Mutating a nanobody against the ribosomal silencing factor RsfS

The site on RsfS from Coxiellaceae posed a problem of mixed chemistry. Its helices and strands presented aromatic rings and leucines alongside glutamates and a histidine, so a binder had to cover greasy surface while accommodating the polar groups around it.

Target sequence: MMSNALVKIIINTMRKHDGLRINNFNTTILSTLADYIIICSAVSERHASTLANKIVWQMKQCGTLCFSVEGNAKSGWILIDFLDIIVHIMLPDVRNFYNLEELWSM

Starting nanobody (VHH): QVQLVESGGGSVQAGGSLRLSCAASGNTFSIRQMGWFRQGPGKEREGVASILLLYSRPYYTDSVKGRFTISQDNAKNTIYLQMNSLKPEDTAMYFCAGSRKLQGDPLLAGDMDYWGRGTQVTVSS

Modelled complex:
Amino acid sequence: MMSNALVKIIINTMRKHDGLRINNFNTTILSTLADYIIICSAVSERHASTLANKIVWQMKQCGTLCFSVEGNAKSGWILIDFLDIIVHIMLPDVRNFYNLEELWSM
Amino acid sequence: QVQLVESGGGSVQAGGSLRLSCAASGNTFSIRQMGWFRQGPGKEREGVASILLLYSRPYYTDSVKGRFTISQDNAKNTIYLQMNSLKPEDTAMYFCAGSRKLQGDPLLAGDMDYWGRGTQVTVSS
Repeated sequence: MMSNALVKIIINTMRKHDGLRINNFNTTILSTLADYIIICSAVSERHASTLANKIVWQMKQCGTLCFSVEGNAKSGWILIDFLDIIVHIMLPDVRNFYNLEELWSM
Repeated sequence: QVQLVESGGGSVQAGGSLRLSCAASGNTFSIRQMGWFRQGPGKEREGVASILLLYSRPYYTDSVKGRFTISQDNAKNTIYLQMNSLKPEDTAMYFCAGSRKLQGDPLLAGDMDYWGRGTQVTVSS
């Protein structure tokens, strides 16, 4: 399945499970690390864990296994590495502090 | 097991510059964030600068913004702290630290997993 189609699946899963402030960035030109980066906010540690689990499960149903899951809900930051796609799930305060989106703003 | 070794400390006049280095060795693949912390006489250790290694994204405490620059060289597993426009209040023992976890606040010493032995920086007026 093409990475662009997988990005849509991830975004739809985030929407379905109440992920907030969903952004995605095509980084194919800007980075050799990944082709796409997707970020959303969760309202709580439990919500962040739920979002992560739903995304990993849904991608598995599409035949895509994650390479790794980093961080945890207690730190307010979960990273899911699908190699070509990196997913960030962050509590609002942690997201605002790190301001990762500035890296890909043009 | 990870070992952090700092270098580049010394004595300098106010307004001068120093460059600190921190070489990481061992199982460095597990490190997600690295940073510089400092401890002045009779004070608690405080965060100075930190870098999110995945994106080479730096963060600074307010008192050093515009004067200090953190950077990384992944080929050498090394981070640097370029310190310009040094002031006497920058005098401290400087420690390199690393974390295996994505931190909620990268400038808090809290849950850093690895620490170097430190290198002294002394700024005279």

All structures and effects here were computed, with a prediction rather than an assay deciding each outcome. Residues were numbered sequentially along each chain, not by an antibody scheme. Each candidate carried mutations in the nanobody's binding loops (CDRs) and was compared with the template, the best design up to that point.

The first candidate carried Arg57→Lys in CDR2, where the arginine formed a salt bridge with target Glu102 and lay against target Leu103. Computed binding went up, and this became the template. Lysine kept both interactions, added packing on target Leu100 and Glu102, and hydrogen-bonded to the backbone of target Tyr98. Its slimmer tip probably fitted better while supplying the same charge.

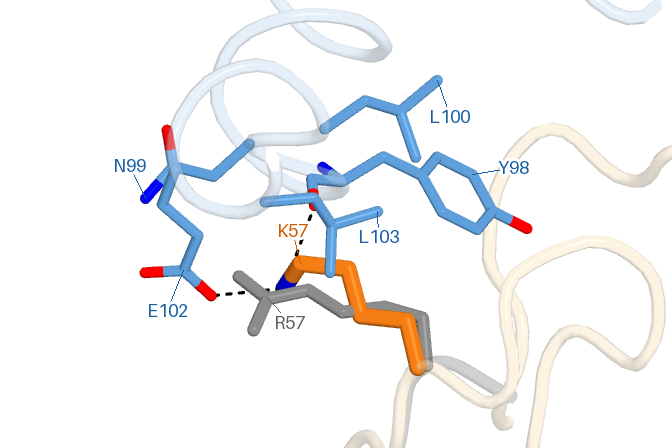
Arg57→Lys beside target Tyr98, Leu100, Glu102 and Leu103, with the old side chain gray, the new one orange and target residues blue. Each close-up shows one of several predicted models, with close polar atoms joined by dashes; the text goes by what most predictions agree on, which may be fewer bonds.

Leu102→Asn changed a CDR3 residue that rested on target Glu70, Trp77 and Leu79 and made a backbone hydrogen bond to Ser75. The modelled interaction got much weaker. Asparagine retained only Trp77, and the nanobody's Lys57 lost its backbone hydrogen bond. A polar amide was apparently a poor cover for this hydrophobic patch.

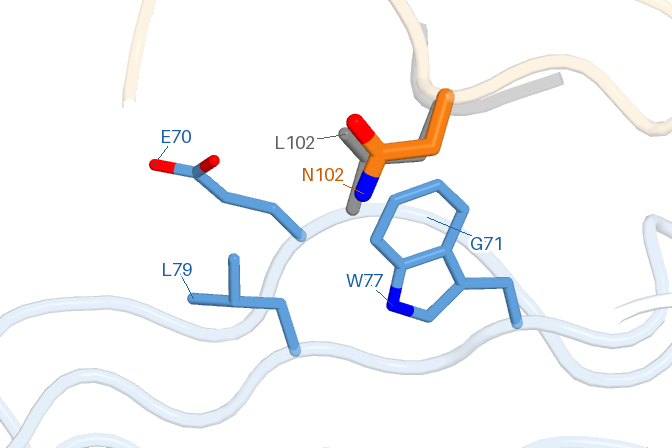
Leu102→Asn with target Glu70, Trp77 and Leu79.

Leu52→Lys was paired with Pro106→Ala. The CDR2 leucine touched target Trp77, and the CDR3 proline sat against target Phe97 and Tyr98. The pair was predicted to be strongly deleterious, and the complex could not be modelled reliably. Burying a charge beside Trp77 may have been costly, though the proline's loss could also have contributed.

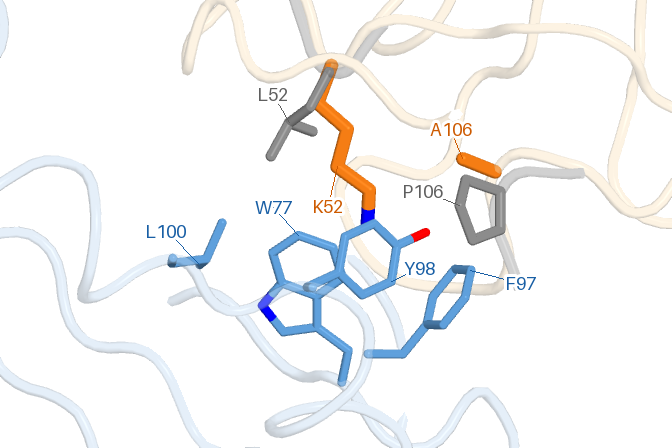
Leu52→Lys and Pro106→Ala, overlaid on the template's pose, with target Trp77, Phe97 and Tyr98.

Lys57→Arg reversed the earlier mutation beside target Glu102, together with Gln103→Glu at a CDR3 position whose backbone bonded to target Tyr98. Computed binding fell sharply. Arginine returned to its narrower set of contacts, and the glutamate lay against target Ser75 and Trp77. The nanobody's Gly104 took over the backbone bond, while its Gln33 and Pro106 lost their hold on Tyr98. Arginine was already the less favored residue, and the new negative charge may have shifted CDR3 as well.

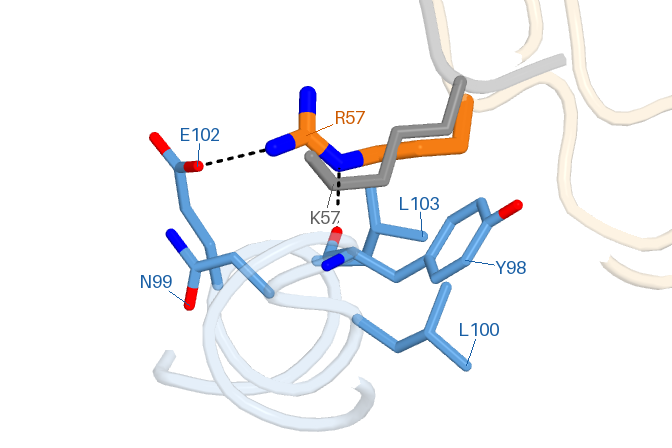
Lys57→Arg beside target Tyr98, Leu100, Glu102 and Leu103.

Gln103→Val came with Gly104→Ser in CDR3. The glutamine supplied the backbone bond to target Tyr98, whereas the glycine only grazed Ser75, Val94 and Tyr98. This combination was predicted to be beneficial, and both mutations entered the template. Valine preserved the bond, serine settled against target Ser75, and the nanobody's Tyr59 reached target Phe97. Either mutation might have steadied the loop.

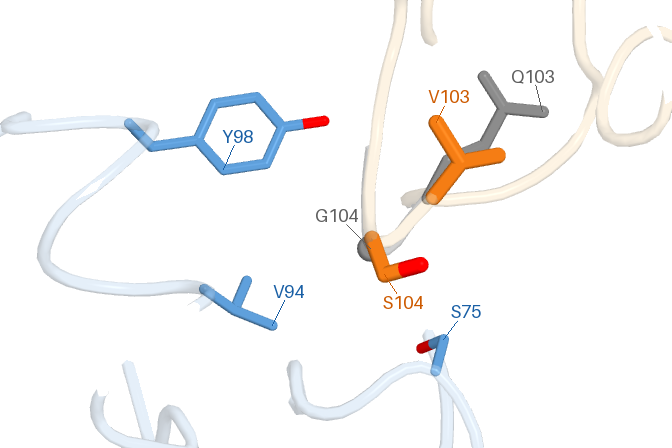
Gln103→Val and Gly104→Ser with target Ser75, Val94 and Tyr98.

The next candidate combined Arg32→Met and Tyr59→Leu. In CDR1, the arginine formed a salt bridge with target Glu70; in CDR2, the tyrosine packed against target Phe97 and Tyr98 and bonded to the latter's backbone. The modelled interaction weakened greatly. Methionine hardly reached Glu70, and leucine kept the packing without the hydrogen bond. Losing two polar links at once was the likely cause.

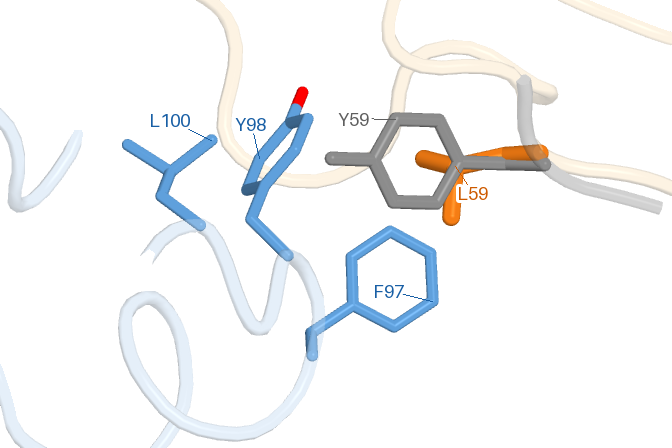
Tyr59→Leu with target Phe97, Tyr98 and Leu100.

Arg32→Lys, at the same salt bridge to target Glu70, was tested with Asp105→Asn, at a CDR3 residue that merely brushed target Tyr98. Computed binding rose, and both were carried forward. Lysine maintained the salt bridge, and asparagine made only glancing contact with Phe97 and Tyr98. The contacts did not explain the gain, although removing a negative charge near an acidic target surface may have helped.

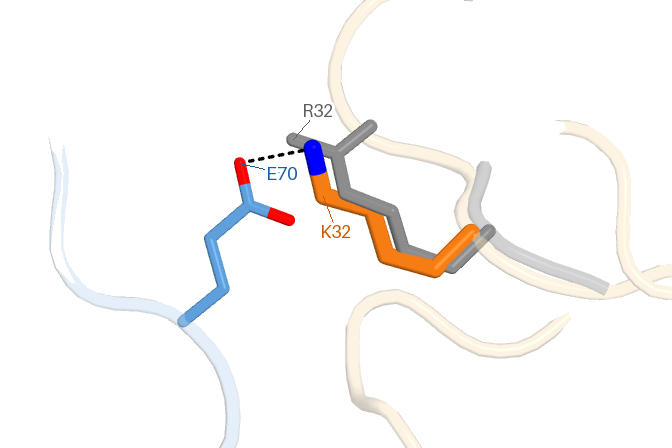
Arg32→Lys beside target Glu70.

Phe29→Ser and Gln33→Met both lay in CDR1. The phenylalanine had no lasting contact with the target, and the glutamine hydrogen-bonded to target Tyr98. The pair was predicted to be neutral, so the template stayed. Serine also stood clear of the target, and methionine scarcely touched Tyr98, suggesting that this hydrogen bond was dispensable.

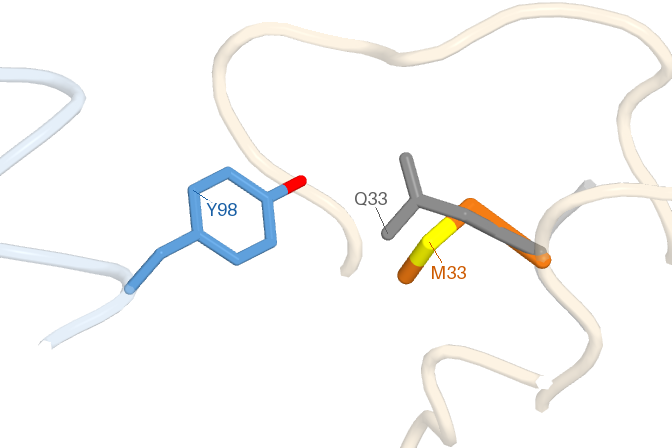
Gln33→Met beside target Tyr98.

Tyr55→Phe removed the hydroxyl from a CDR2 residue nestled among target Leu33, His88, Leu100, Leu103 and Trp104 and hydrogen-bonded to His88. Computed binding dropped steeply. The ring now touched Trp77, His88 and Leu103, and the nanobody's Lys57 lost its backbone bond. The hydroxyl probably held the ring in place within this pocket.

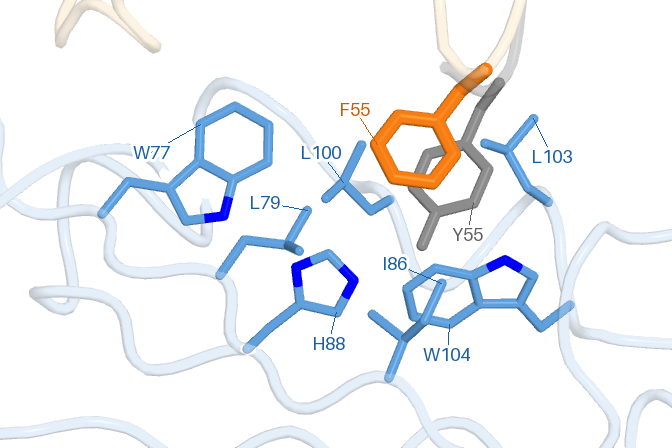
Tyr55→Phe among target Trp77, His88, Leu100, Leu103 and Trp104.

Tyr59→Asp replaced the ring lying on target Phe97 and Tyr98, while Ser104→Thr enlarged a residue that in this template only skimmed target Ser75, Val94 and Tyr98. The modelled interaction became far weaker. Aspartate made little contact, and although threonine bonded to the Ser75 backbone, the nanobody's Leu102 lost its own bond there. The salt bridge from Lys57 to target Glu102 also disappeared. A short carboxylate seemed ill suited to the aromatic surface and may have distracted the nearby lysine.

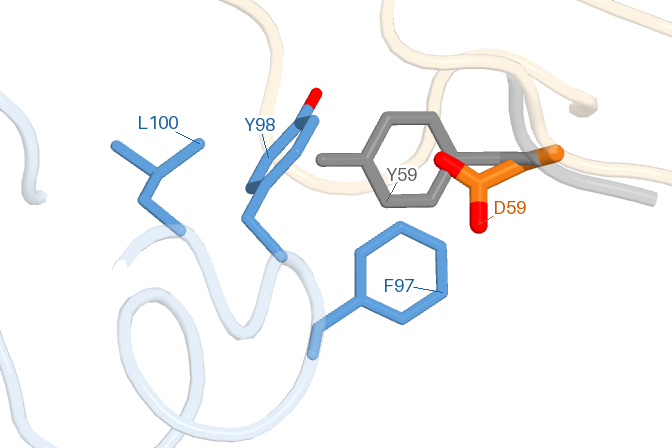
Tyr59→Asp with target Phe97, Tyr98 and Leu100.

Lys57→Glu and Leu102→Asp altered the partner of target Glu102 and the leucine covering target Glu70, Gly71, Trp77 and Leu79. Together they were predicted to be highly deleterious, and no dependable binding geometry emerged. Each would have put a negative charge near a target glutamate, making repulsion a plausible cause.

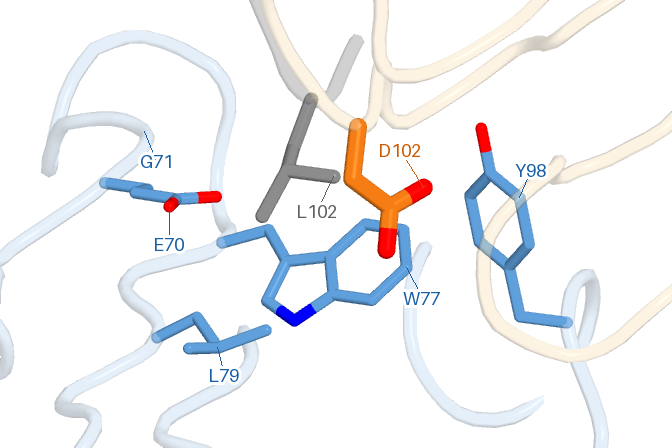
Leu102→Asp, overlaid on the template's pose, with target Glu70, Trp77 and Leu79.

Leu52→Trp, next to target Trp77, was combined with Ser104→Leu, at the light contact with target Ser75, Val94 and Tyr98. Computed binding went down by a large margin. The nanobody's placement became too uncertain to assign contacts, perhaps because one or both larger side chains lacked room.

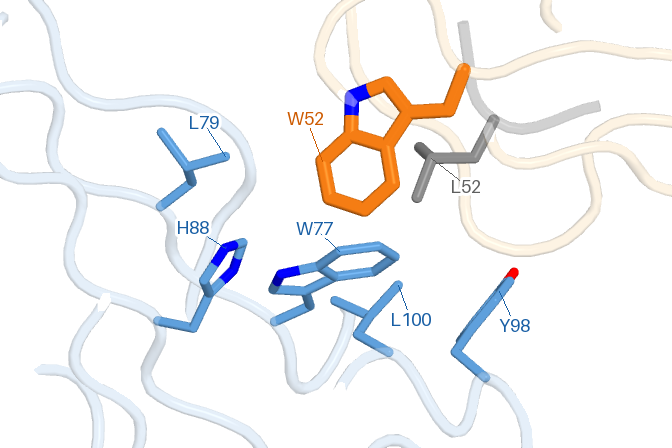
Leu52→Trp with target Trp77, Leu79, His88, Tyr98 and Leu100.

Ser104→Gly and Pro106→Gly removed the lightly engaged serine and the proline resting on target Phe97 and Tyr98. The modelled interaction was much weaker. Gly104 made a backbone bond to Tyr98, but Gly106 almost lost touch with the target. Earlier templates had tolerated glycine at 104, which pointed toward the loss of proline's packing and rigidity, though the two were not separated.

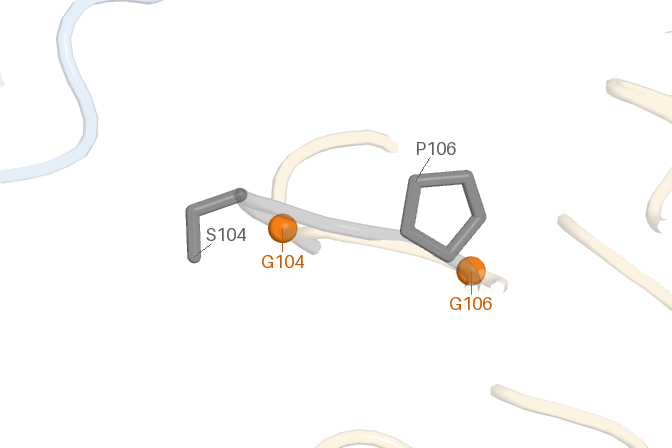
Ser104→Gly and Pro106→Gly, with the template overlaid on the new pose and no target residue near enough to draw.

Pro106→Ala, again beside target Phe97 and Tyr98, was joined by Leu107→Tyr, at a CDR3 residue without a steady target contact. The pair was predicted to be deleterious. Alanine still met both rings and added a backbone bond to Tyr98. The new tyrosine reached Phe97, but the nanobody's Tyr59 lost that contact. The additions may not have made up for a looser loop and the disturbance at Tyr59.

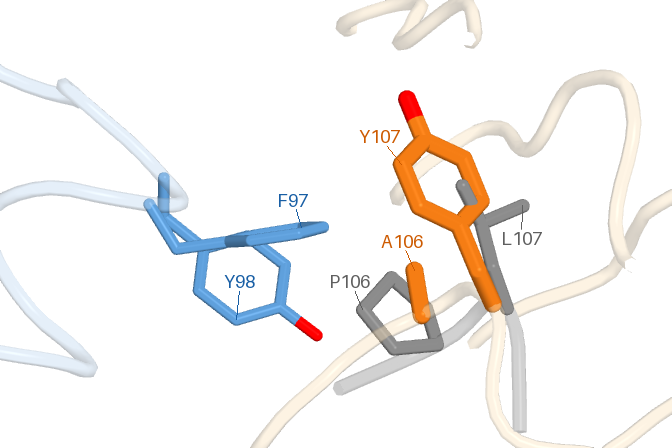
Pro106→Ala and Leu107→Tyr with target Phe97 and Tyr98.

Gln33→Val and Tyr59→Leu changed two residues that hydrogen-bonded to target Tyr98, the tyrosine also packing on it and on Phe97. Computed binding went down. Valine made no lasting contact, while leucine kept only the packing, and the nanobody's Lys32 and Lys57 fitted less closely against their glutamates. Given the earlier tolerance at position 33, the tyrosine seemed the likelier loss.

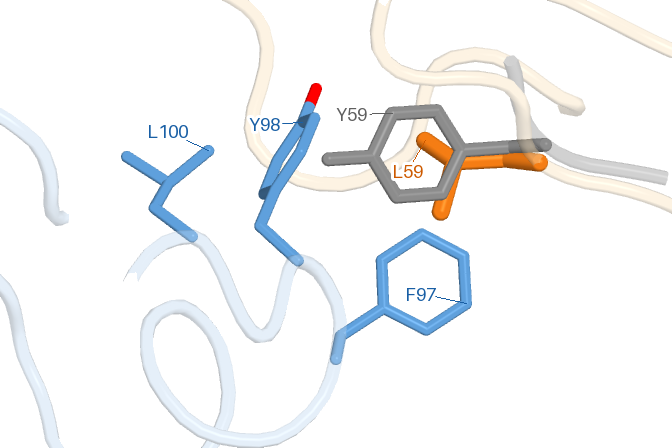
Tyr59→Leu against target Phe97 and Tyr98.

Another candidate paired Gln33→Val, at the hydrogen bond to target Tyr98, with Tyr55→Leu, in the pocket around target His88. The modelled interaction weakened severely. Valine again stood clear, leucine touched only target Leu103, and the nanobody's Lys57 lost its backbone bond. As with phenylalanine, the pocket seemed to need both the tyrosine's reach and its hydroxyl.

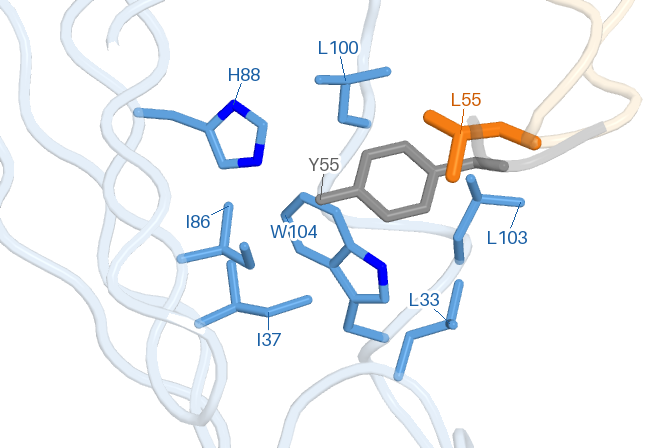
Tyr55→Leu among target Leu33, His88, Leu100, Leu103 and Trp104.

Val103→Phe and Ser104→Phe put aromatic rings at the position whose backbone bonded to target Tyr98 and at its lightly engaged neighbor. They were predicted to be strongly deleterious. The bond survived and Phe104 reached target Asp93 and Val94, but the nanobody's Leu102 lost contact with target Glu70. The bulk may have displaced CDR3, although these modest contact changes did not fully explain the drop.

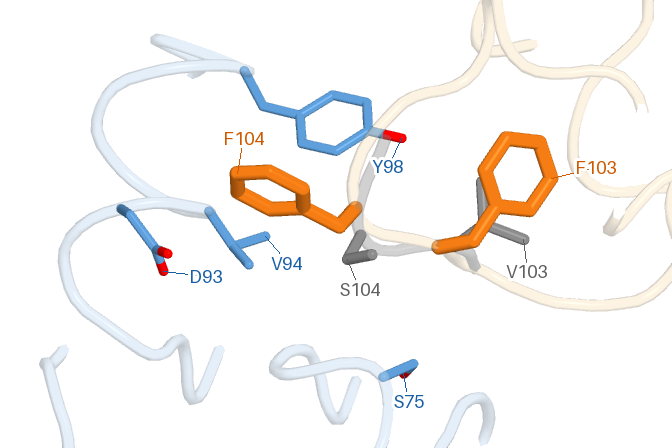
Val103→Phe and Ser104→Phe with target Ser75, Asp93, Val94 and Tyr98.

Leu52→Phe and Leu102→Trp enlarged the two leucines flanking target Trp77. Computed binding declined steeply. Phenylalanine gained target Leu100, but tryptophan lost Gly71 and the backbone bond to Ser75. The nanobody's Lys32 and Tyr55 also gave up packing on target Glu70 and Leu33, respectively. The larger rings probably crowded a space that leucines filled well.

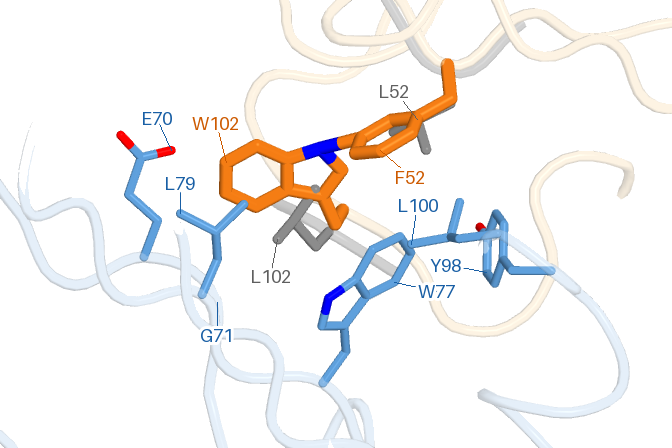
Leu52→Phe and Leu102→Trp with target Glu70, Gly71, Trp77, Leu79 and Leu100.

Tyr59→Leu was also tested alone, replacing the residue that packed on target Phe97 and Tyr98 and bonded to the Tyr98 backbone. The modelled interaction got weaker. Leucine kept the packing but lost the bond, and the nanobody's Tyr55 and Lys57 each lost a packing contact. Hydrophobic contact alone therefore appeared insufficient here, and this mutation could account for the decline seen when it accompanied Gln33→Val.

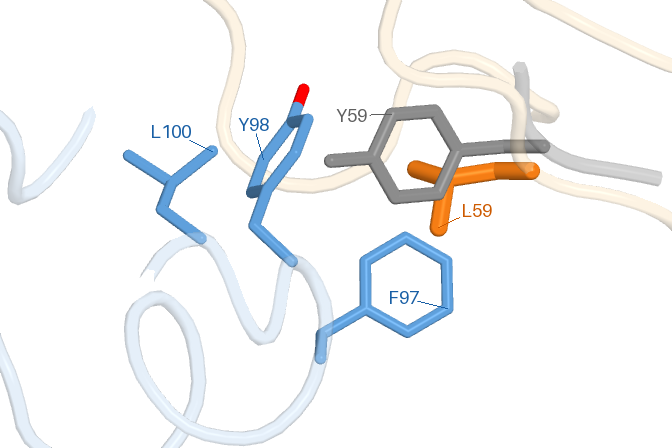
Tyr59→Leu beside target Phe97, Tyr98 and Leu100.

The best design overall carried Arg32→Lys, Arg57→Lys, Gln103→Val, Gly104→Ser and Asp105→Asn. Its computed binding was far stronger than that of the starting nanobody, and its interface was predicted with confidence.

Final sequence: QVQLVESGGGSVQAGGSLRLSCAASGNTFSIKQMGWFRQGPGKEREGVASILLLYSKPYYTDSVKGRFTISQDNAKNTIYLQMNSLKPEDTAMYFCAGSRKLVSNPLLAGDMDYWGRGTQVTVSS

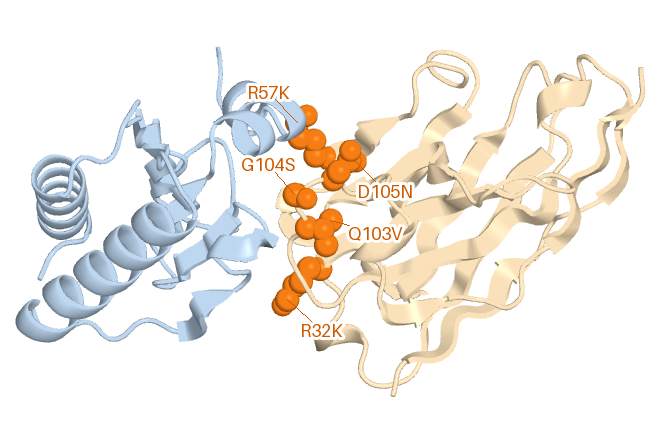
The final complex, with the target pale blue, the nanobody pale orange and side chains that differ from the start as orange spheres.

The predictions favored a binder anchored by two tyrosines, each contributing both a ring and a hydrogen bond: Tyr55 in the pocket at target His88, and Tyr59 against target Phe97 and Tyr98. They favored leucines at binder positions 52 and 102 around target Trp77, and proline at 106 against Phe97 and Tyr98. Positive charges at binder positions 32 and 57 suited target Glu70 and Glu102, with lysine preferred over arginine at 57. Compact, uncharged residues suited binder positions 103 to 105, while 29 and 33 appeared more forgiving.

The predictions disfavored replacing either tyrosine, putting polar or bulkier residues in place of the two leucines, adding acidic side chains at the interface, and crowding or loosening CDR3. Much of that evidence came from paired mutations, so the best-supported individual preferences were Tyr55, Lys57, Tyr59 and Leu102.